Reading the interface between a minibinder and a DUF5071 protein

The target is a DUF5071 domain-containing protein from Chitinophaga, possibly a single domain of it: MKYPPFVPAHKSDEEAIKLLRKTEWSKARPYAMALLEWLQDINSPHFNPIYNYLMPYIHELGAEFCEVFRSDDNIWKTNCIYLLEKARAPLSDTNLLALLMRIATDPTPGEICDDTAQAARELAEEWNLL

Its site is mostly helical, with hydrophobic surface at Ile42, Phe47, Ile75 and Tyr82, polar groups such as Asn43 and Asn52, and acids at Glu85, Asp114 and Asp115.

The starting design is an 83-residue minibinder that engages mainly through its third helix: EFSEEERELLREILREYREADRGSESFLSFATRQLEERIARARDEEGDEEEAASLRHLLRKINRIYIQNNGDLYDYLEDALDQ

Here is the predicted structure of the unmutated complex.
């Protein structure tokens, strides 16, 4: 599958980031999931630029966050929980809220081991879901 | 916030970072390596799962700070631990 040039192809793809910053959200929106995949590794050089680009639009991304929370990548879940913490208000996507609550209250062993469960509980408390 | 034990460890990591040949390695990458080495030692050499879990929790806390402060982890910790 080919992505547009504003989606980084590899860790050294600084040109993609330059282009992303100039890309209208309407053009980037269909690729939000591909952009969120770059938030799997906090040490990636693309983490902060992509995080900052997505930040204004996180209330539109409930379905994408649900895909993250359904994954087996617990660190990715935790990183996305911290992005959600920057939301001015809880997201309204009820599937997302249910998945967040599942992680907070009925975590897998991996979610406990990676401390993802505690991150989810803290967000749920902040959002008054607990 | 950080316990006194966590503050002491983070001060040690900050000091080690200042003394190291930084090259292109970010403070986040350095701190992550230091904590992961300690986690592995606690789990694998000492069988101390409680210590390993405490260190993972600390790693999560500094990751949160990094993310919440737009990548300005070093300056945040330097200021927070200057007391």
């Amino acid at each position: 599958m080919k992505y547009p040039p504003f989606v980084p192809a590899h860790k050294s793809d600084e040109e993609a980031i330059k282009l992303l910053r100039k890309t209208e959200w309407s053009k980037a929106r269909p690729y939000a999931m591909a952009l969120l995949e770059w938030l799997q590794d906090i040490n990636s050089p693309h983490f902060n630029p992509i995080y900052n680009y997505l930040m204004p639009y996180i209330h539109e991304l409930g379905a994408e966050f649900c895909e993250v929370f359904r994954s087996d990548d617990n660190i990715w879940k935790t990183n996305c929980i911290y992005l959600l913490e920057k939301a001015r208000a809880p997201l309204s996507d009820t599937n997302l809220l249910a998945l967040l609550m599942r992680i907070a209250t009925d975590p897998t062993p991996g979610e406990i081991c990676d401390d993802t469960a505690q991150a989810a509980r803290e967000l749920a408390e902040e959002w008054n879901l607990l | 916030e950080f316990s006194e034990e966590e503050r002491e460890l983070l001060r040690e990591i900050l000091r080690e970072y200042r003394e190291a040949d930084r090259g292109s390695e970010s403070f986040l990458s350095f701190a992550t390596r230091q904590l992961e080495e300690r986690i592995a030692r606690a789990r694998d050499e000492e069988g101390d799962e409680e210590e390993a879990a405490s260190l993972r929790h600390l790693l999560r806390k500094i990751n949160r700070i990094y993310i919440q402060n737009n990548g300005d982890l070093y300056d945040y910790l330097e200021d927070a631990l200057d007391q």

All structures and binding effects here are computed predictions, and experiments might show otherwise. Each mutant is built on and compared with the baseline, the best design so far, which changes only where stated. Mutated residues always belong to the binder.

Q: Arg56 rests against target Cys113, and loop residue Asn70 hydrogen-bonds to target Asn52. Does R56A/N70R help or hurt predicted binding?

A: It hurts greatly, and the model finds no reliable pose. Lost packing at 56 or added bulk at 70 could be responsible.

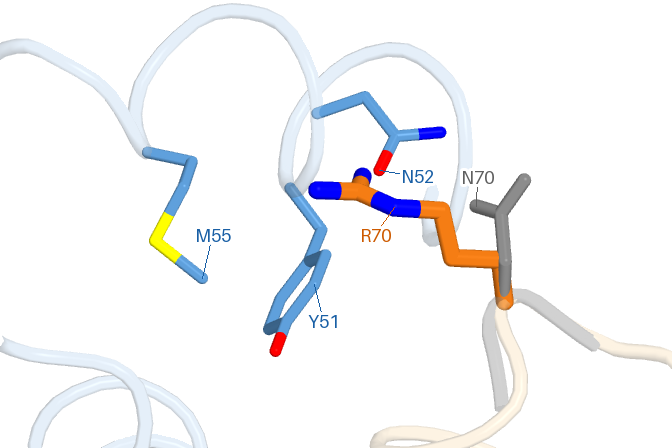
N70R overlaid on the baseline pose, with the old side chain gray, the new one orange, and target Tyr51, Asn52 and Met55 blue. Each close-up shows one of several predicted models, with close polar atoms joined by dashes; the text counts only contacts that most of the models share.

Q: A turn beyond Arg56, Arg60 hydrogen-bonds to target Tyr82 and forms salt bridges with Asp115 and Glu122. Is R56M/R60K a predicted upgrade?

A: No, it is a large downgrade, with no dependable complex. Lysine keeps the charge but may not reproduce arginine's hydrogen bonds, and Met56 may also contribute.

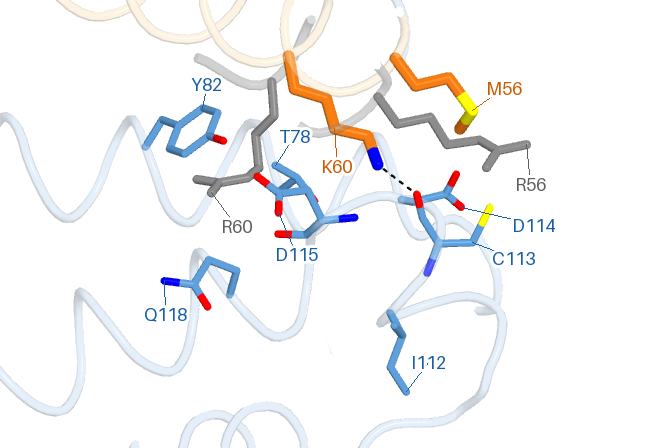
R56M/R60K near target Tyr82, Cys113 and Asp115.

Q: His57 in helix 3 hydrogen-bonds to target Asp115, as Asn70 does to Asn52. Should I prioritize making H57D/N70D?

A: No, predicted binding falls sharply, and the pose becomes uncertain. An acid at 57 plausibly repels target Asp115, while Asp70 loses a hydrogen-bond donor.

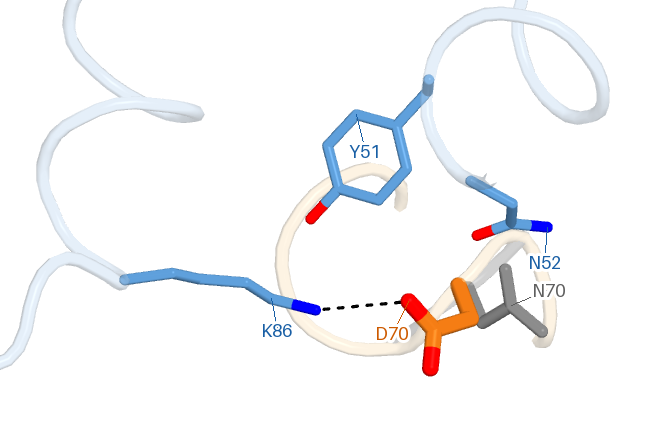
N70D near target Tyr51, Asn52 and Lys86.

Q: In helix 2, Leu28 lies against target Ile42 and Asn43, and Thr32 grazes Asn43. Loop residue Asp72 has no lasting contact. True or false: L28I/T32N/D72A is predicted to bind less tightly than the baseline.

A: False; it is predicted to bind more tightly and becomes the baseline. Ile28 keeps target Ile42, Asn32 brushes Ile42 and Asn43, and Ala72 stays clear. Binder Ser29 gains packing with target Asn43, and Arg56 with Asp114. The fit may be closer, but no single mutation can take the credit.

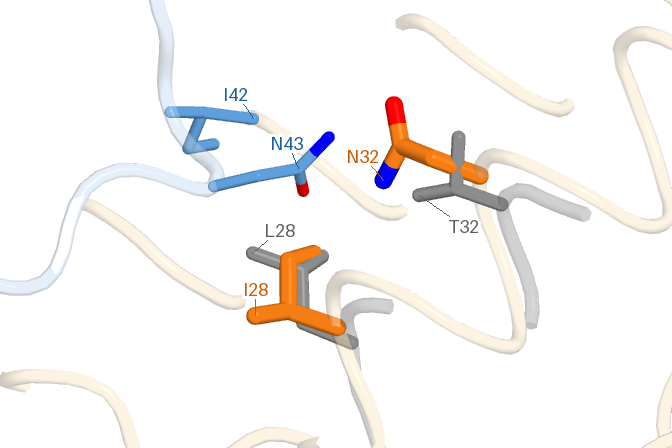
L28I/T32N near target Ile42 and Asn43.

Q: Gln34 in helix 2 is off the interface, while Gln68 in helix 3 hydrogen-bonds to target Glu85, Lys86 and the Tyr82 backbone. Does Q34I/Q68L make a weaker predicted binder?

A: No, a stronger one, and both mutations carry forward. Leu68 lies against target Glu85 and Lys86, with a backbone hydrogen bond to the latter. Binder Ile67 trades packing against target Tyr51 for a backbone hydrogen bond. Leucine may suit the carbon stems of those charged side chains, though Ile34 could help indirectly.

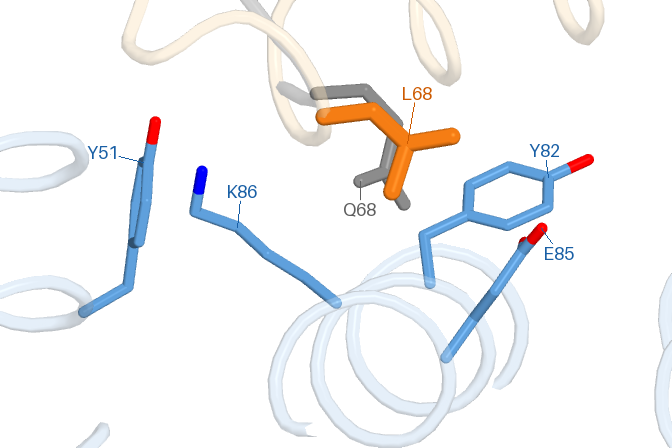
Q68L near target Tyr82, Glu85 and Lys86.

Q: Loop residue Gly23 has no steady partner, and Asn32 skims target Ile42 and Asn43. Is predicted binding diminished in G23D/N32D?

A: Yes, it is diminished. Asp32 only grazes target Asn43, and binder Ile28 loses Ile42, although Ile67 regains packing with Tyr51. A charge may be unwelcome near target Ile42, or the loop may need glycine's flexibility.

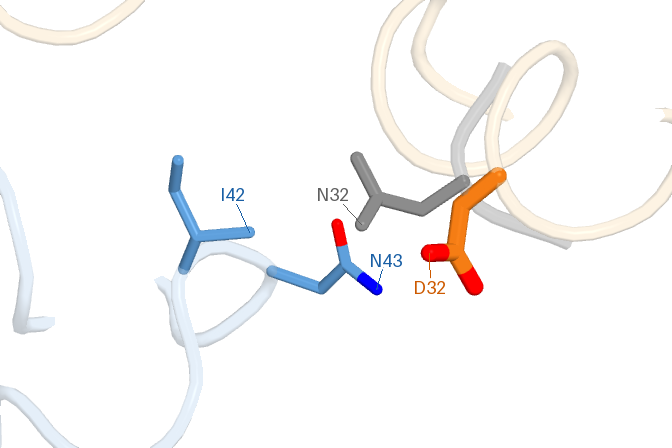
N32D near target Ile42 and Asn43.

Q: Ile28 touches target Ile42, and Arg60 links target Tyr82, Asp115 and Glu122. Does I28F/R60K help or hurt predicted binding?

A: It hurts badly, leaving no trustworthy pose. Both Lys60 mutants fare poorly, which casts suspicion on lysine, but the ring at 28 could also crowd the interface.

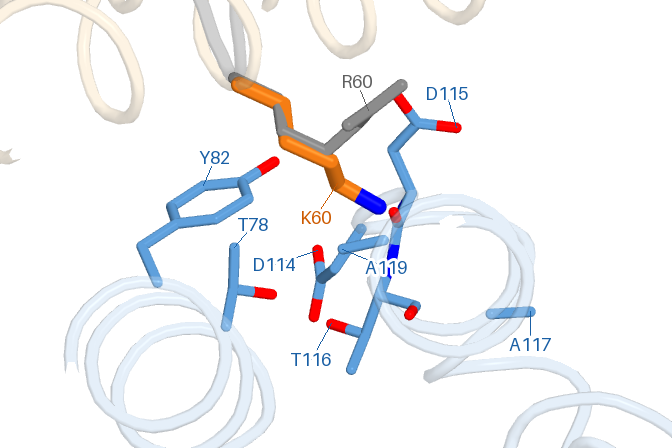
R60K overlaid on the baseline pose, near target Thr78, Tyr82 and Asp115.

Q: Ser29 in helix 2 meets target Asn43, while Arg64 in helix 3 lies on Tyr82 and pairs with Glu85. Is S29V/R64Q a predicted upgrade?

A: No, a downgrade. The binder adopts a different pose, with Val29 out of contact and Gln64 hydrogen-bonded to the backbone of target Leu129. Losing the salt bridge may remove an anchor.

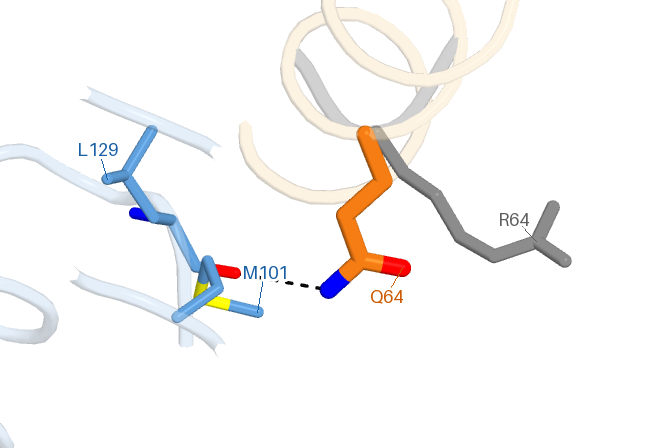
R64Q near target Met101 and Leu129, with the baseline binder overlaid on the mutant's pose.

Q: Asn32 and Asn70 touch the target only lightly, while Ile67 in helix 3 nestles among target Ile42, Phe47, Asn79 and Tyr82. Should I prioritize N32R/I67M/N70I?

A: No, predicted binding drops steeply, and no clear pose emerges. Flexible methionine may fit that hollow less well than isoleucine, though any of the three changes could matter.

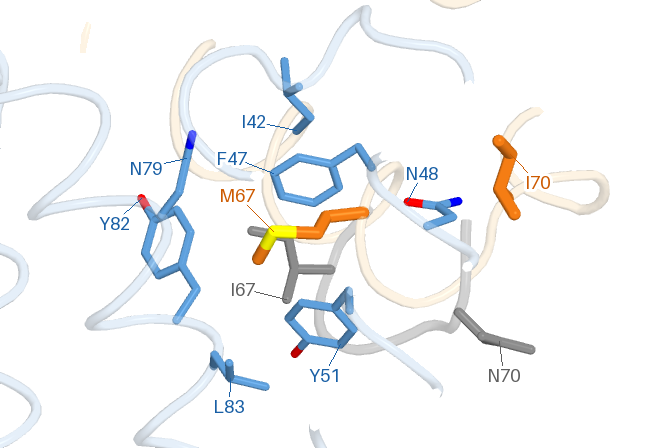
I67M/N70I near target Ile42, Phe47, Tyr51 and Tyr82.

Q: Arg60 holds its salt bridges to target Asp115 and Glu122, and Tyr74 in helix 4 makes no steady contact. True or false: R60F/Y74I is predicted to bind less tightly.

A: False; predicted binding is roughly equal, so the baseline stays. Phe60 lies against target Ile75, Thr78, Asp114 and Asp115. Binder Arg56 gains a salt bridge to target Asp114 and a hydrogen bond to the Cys113 backbone. These gains may offset the lost arginine network.

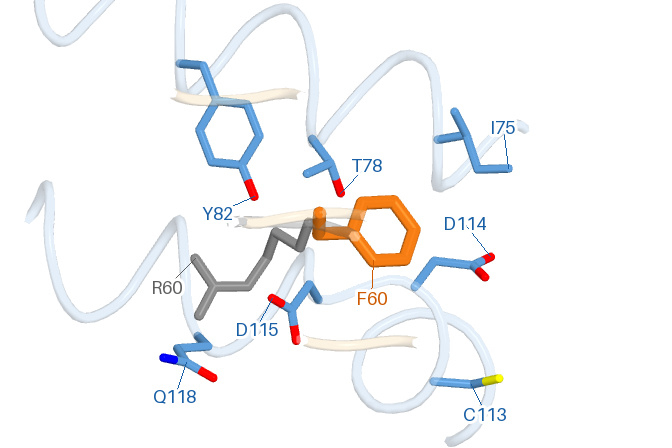
R60F near target Ile75, Thr78, Asp114 and Asp115.

Q: Along helix 2, Ile28 contacts target Ile42, Asn32 brushes Ile42 and Asn43, and Arg43 just reaches Cys113. Does I28R/N32F/R43F make a weaker predicted binder?

A: Yes, far weaker, with no reliable placement. A charge against hydrophobic target Ile42 is one possible cause.

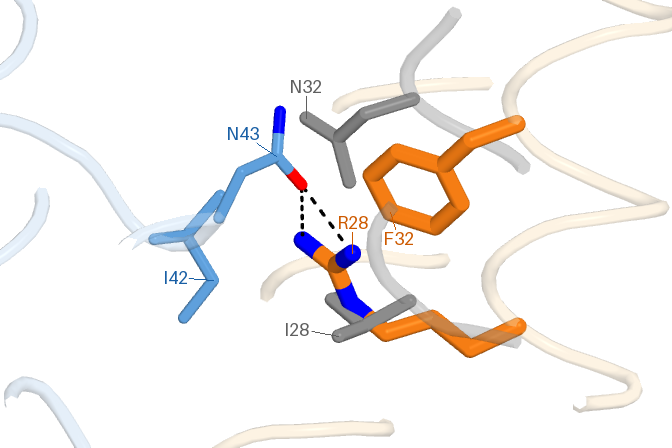
I28R/N32F near target Ile42 and Asn43.

Q: Asn32 skims target Ile42 and Asn43, and Asn63 in helix 3 rests on Ile42. Is predicted binding diminished in N32S/N63D?

A: Yes. Ser32 gains a hydrogen bond to target Asn43 and Asp63 still touches Ile42, but binder Ile28 loses Ile42. Binder Arg60 shifts from target Thr78 to Ile75 and loses its hydrogen bond to Tyr82. The new acid may disturb this neighboring arginine.

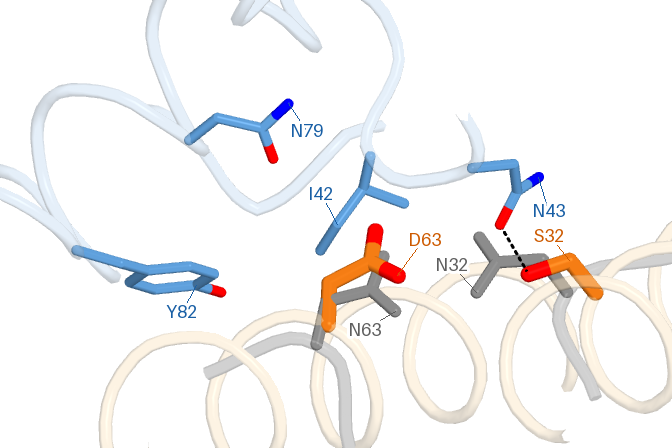
N32S/N63D near target Ile42, Asn43 and Tyr82.

Q: Glu49, early in helix 3, has no steady target contact, while Arg60 engages target Tyr82, Asp115 and Glu122. Does E49P/R60F help or hurt predicted binding?

A: It helps, and this mutant becomes the baseline. Phe60 again covers target Ile75, Thr78, Asp114 and Asp115, now with a backbone hydrogen bond to Tyr82, and binder Arg56 pairs with Asp114. Pro49 stays off the interface. Since R60F/Y74I is neutral, the accompanying mutation seems to matter: proline may steady the start of the helix, or Ile74 may carry a cost.

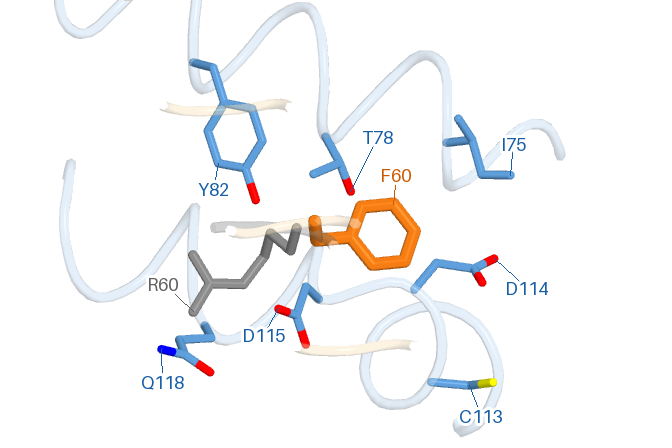
R60F near target Ile75, Thr78, Tyr82 and Asp114.

Q: His57 hydrogen-bonds to target Asp115, and Ile67 sits among target Ile42, Phe47, Asn79 and Tyr82. Is H57Q/I67Y a predicted upgrade?

A: No, it is a major downgrade, without a convincing pose. Tyrosine may be too large for the hollow, and glutamine may not replace histidine's contact.

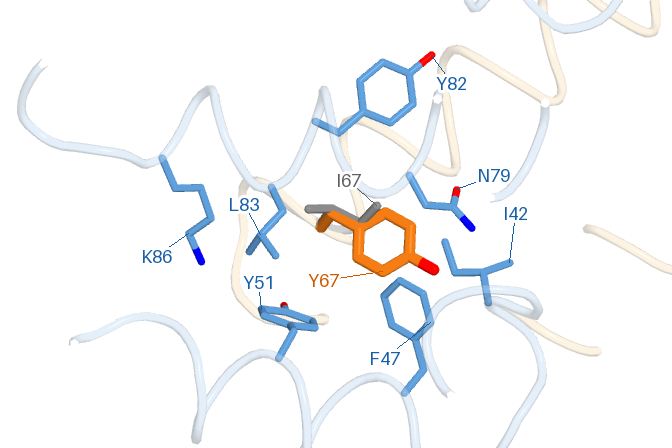
I67Y overlaid on the baseline pose, near target Ile42, Phe47 and Tyr82.

Q: Phe60 covers the patch around target Ile75 and Thr78, and Asn63 touches Ile42. Should I prioritize F60M/N63E?

A: No, predicted binding falls a long way, and the pose is unresolved. Losing the ring may cost packing, and an acid at 63 again accompanies a decline.

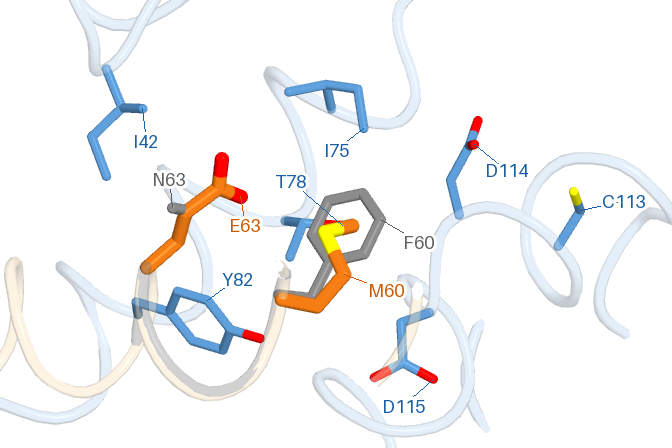
F60M/N63E near target Ile42, Ile75 and Thr78.

Q: Ile28 meets target Ile42, Phe60 covers the Ile75 patch, and Asn70 now hydrogen-bonds to target Tyr51 and Asn52. True or false: I28P/F60L/N70H is predicted to bind less tightly.

A: True, much less tightly, and the model cannot place it with confidence. Proline may distort helix 2, while the other mutations could cost packing and a hydrogen bond.

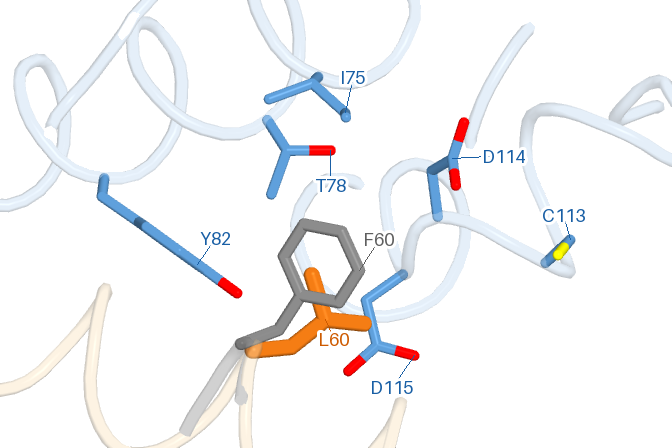
F60L overlaid on the baseline pose, near target Ile75, Thr78 and Tyr82.

Q: Arg56 pairs with target Asp114, Phe60 lies against Asp114 and Asp115, and Asn63 rests on Ile42. Does R56V/F60E/N63D make a weaker predicted binder?

A: Yes, much weaker, with no credible complex. Removing a positive charge and adding two acids probably creates repulsion with this acidic surface.

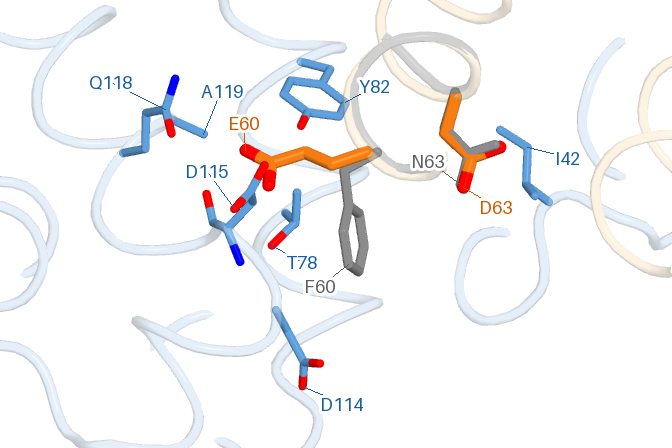
F60E/N63D overlaid on the baseline pose, near target Ile42, Asp114 and Asp115.

Q: Phe60 contacts target Ile75 and Thr78, and Arg64 engages Tyr82 and Glu85. Is predicted binding diminished in F60R/R64K?

A: Yes, it is diminished. Arg60 recovers its old network, and Lys64 pairs with target Glu85 and Glu122, but binder Arg56 loses its salt bridge to Asp114. That loss may matter, though the contacts do not clearly explain the result.

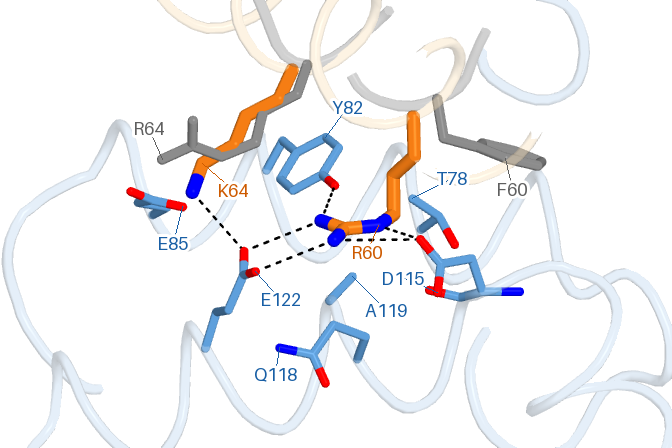
F60R/R64K near target Tyr82, Glu85, Asp115 and Glu122.

Q: With Phe60 on the target's Ile75 patch and Arg64 on its Tyr82 and Glu85, does F60Y/R64G help or hurt predicted binding?

A: It hurts severely, and no firm pose remains. Glycine cannot form the salt bridge and tends to loosen helices, so the added hydroxyl at 60 need not be the cause.

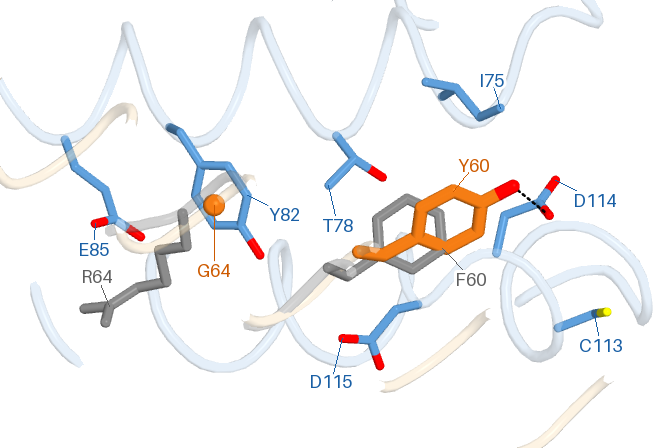
F60Y/R64G near target Ile75, Tyr82 and Glu85.

The best design overall carries L28I/T32N/Q34I/E49P/R60F/Q68L/D72A. It has a confidently modelled interface and is predicted to bind far better than the start: EFSEEERELLREILREYREADRGSESFISFANRILEERIARARDEEGDPEEAASLRHLLFKINRIYILNNGALYDYLEDALDQ

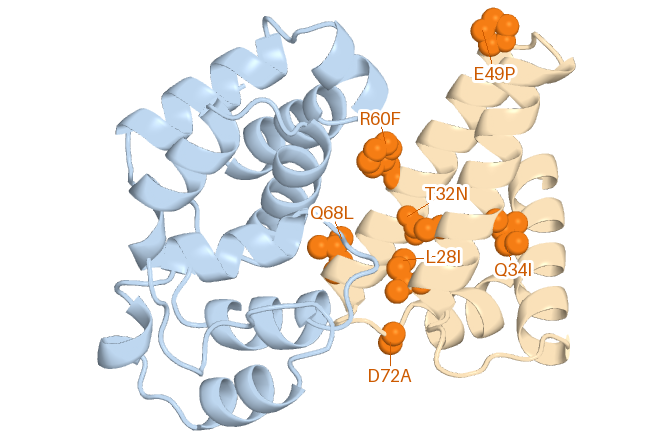
The final complex, with the target pale blue, the binder pale orange, and side chains that differ from the start as orange spheres.

The predictions favor an interface carried by binder helix 3, with hydrophobic side chains at its center. Ile67 fits among target Ile42, Phe47 and Tyr82, with binder Tyr66 alongside, and Leu68 lies on target Glu85 and Lys86. Position 60 favors phenylalanine against target Ile75 and Thr78, at least alongside Pro49, although arginine is workable there. Around these, the binder's Arg56, His57 and Arg64 meet the target's acids Asp114, Asp115 and Glu85, respectively.

At the edges, the predictions favor aliphatic Ile28 and neutral Asn63 against target Ile42, small polar Ser29 and Asn32 beside target Asn43, and Asn70 reaching target Tyr51 and Asn52. They disfavor designs with acids at binder positions 32, 57, 60, 63 or 70, lysine at 60, longer or bulkier residues at 28 or 67, or no arginine at 56 or 64. Because every mutant combines changes, each of these preferences remains an inference.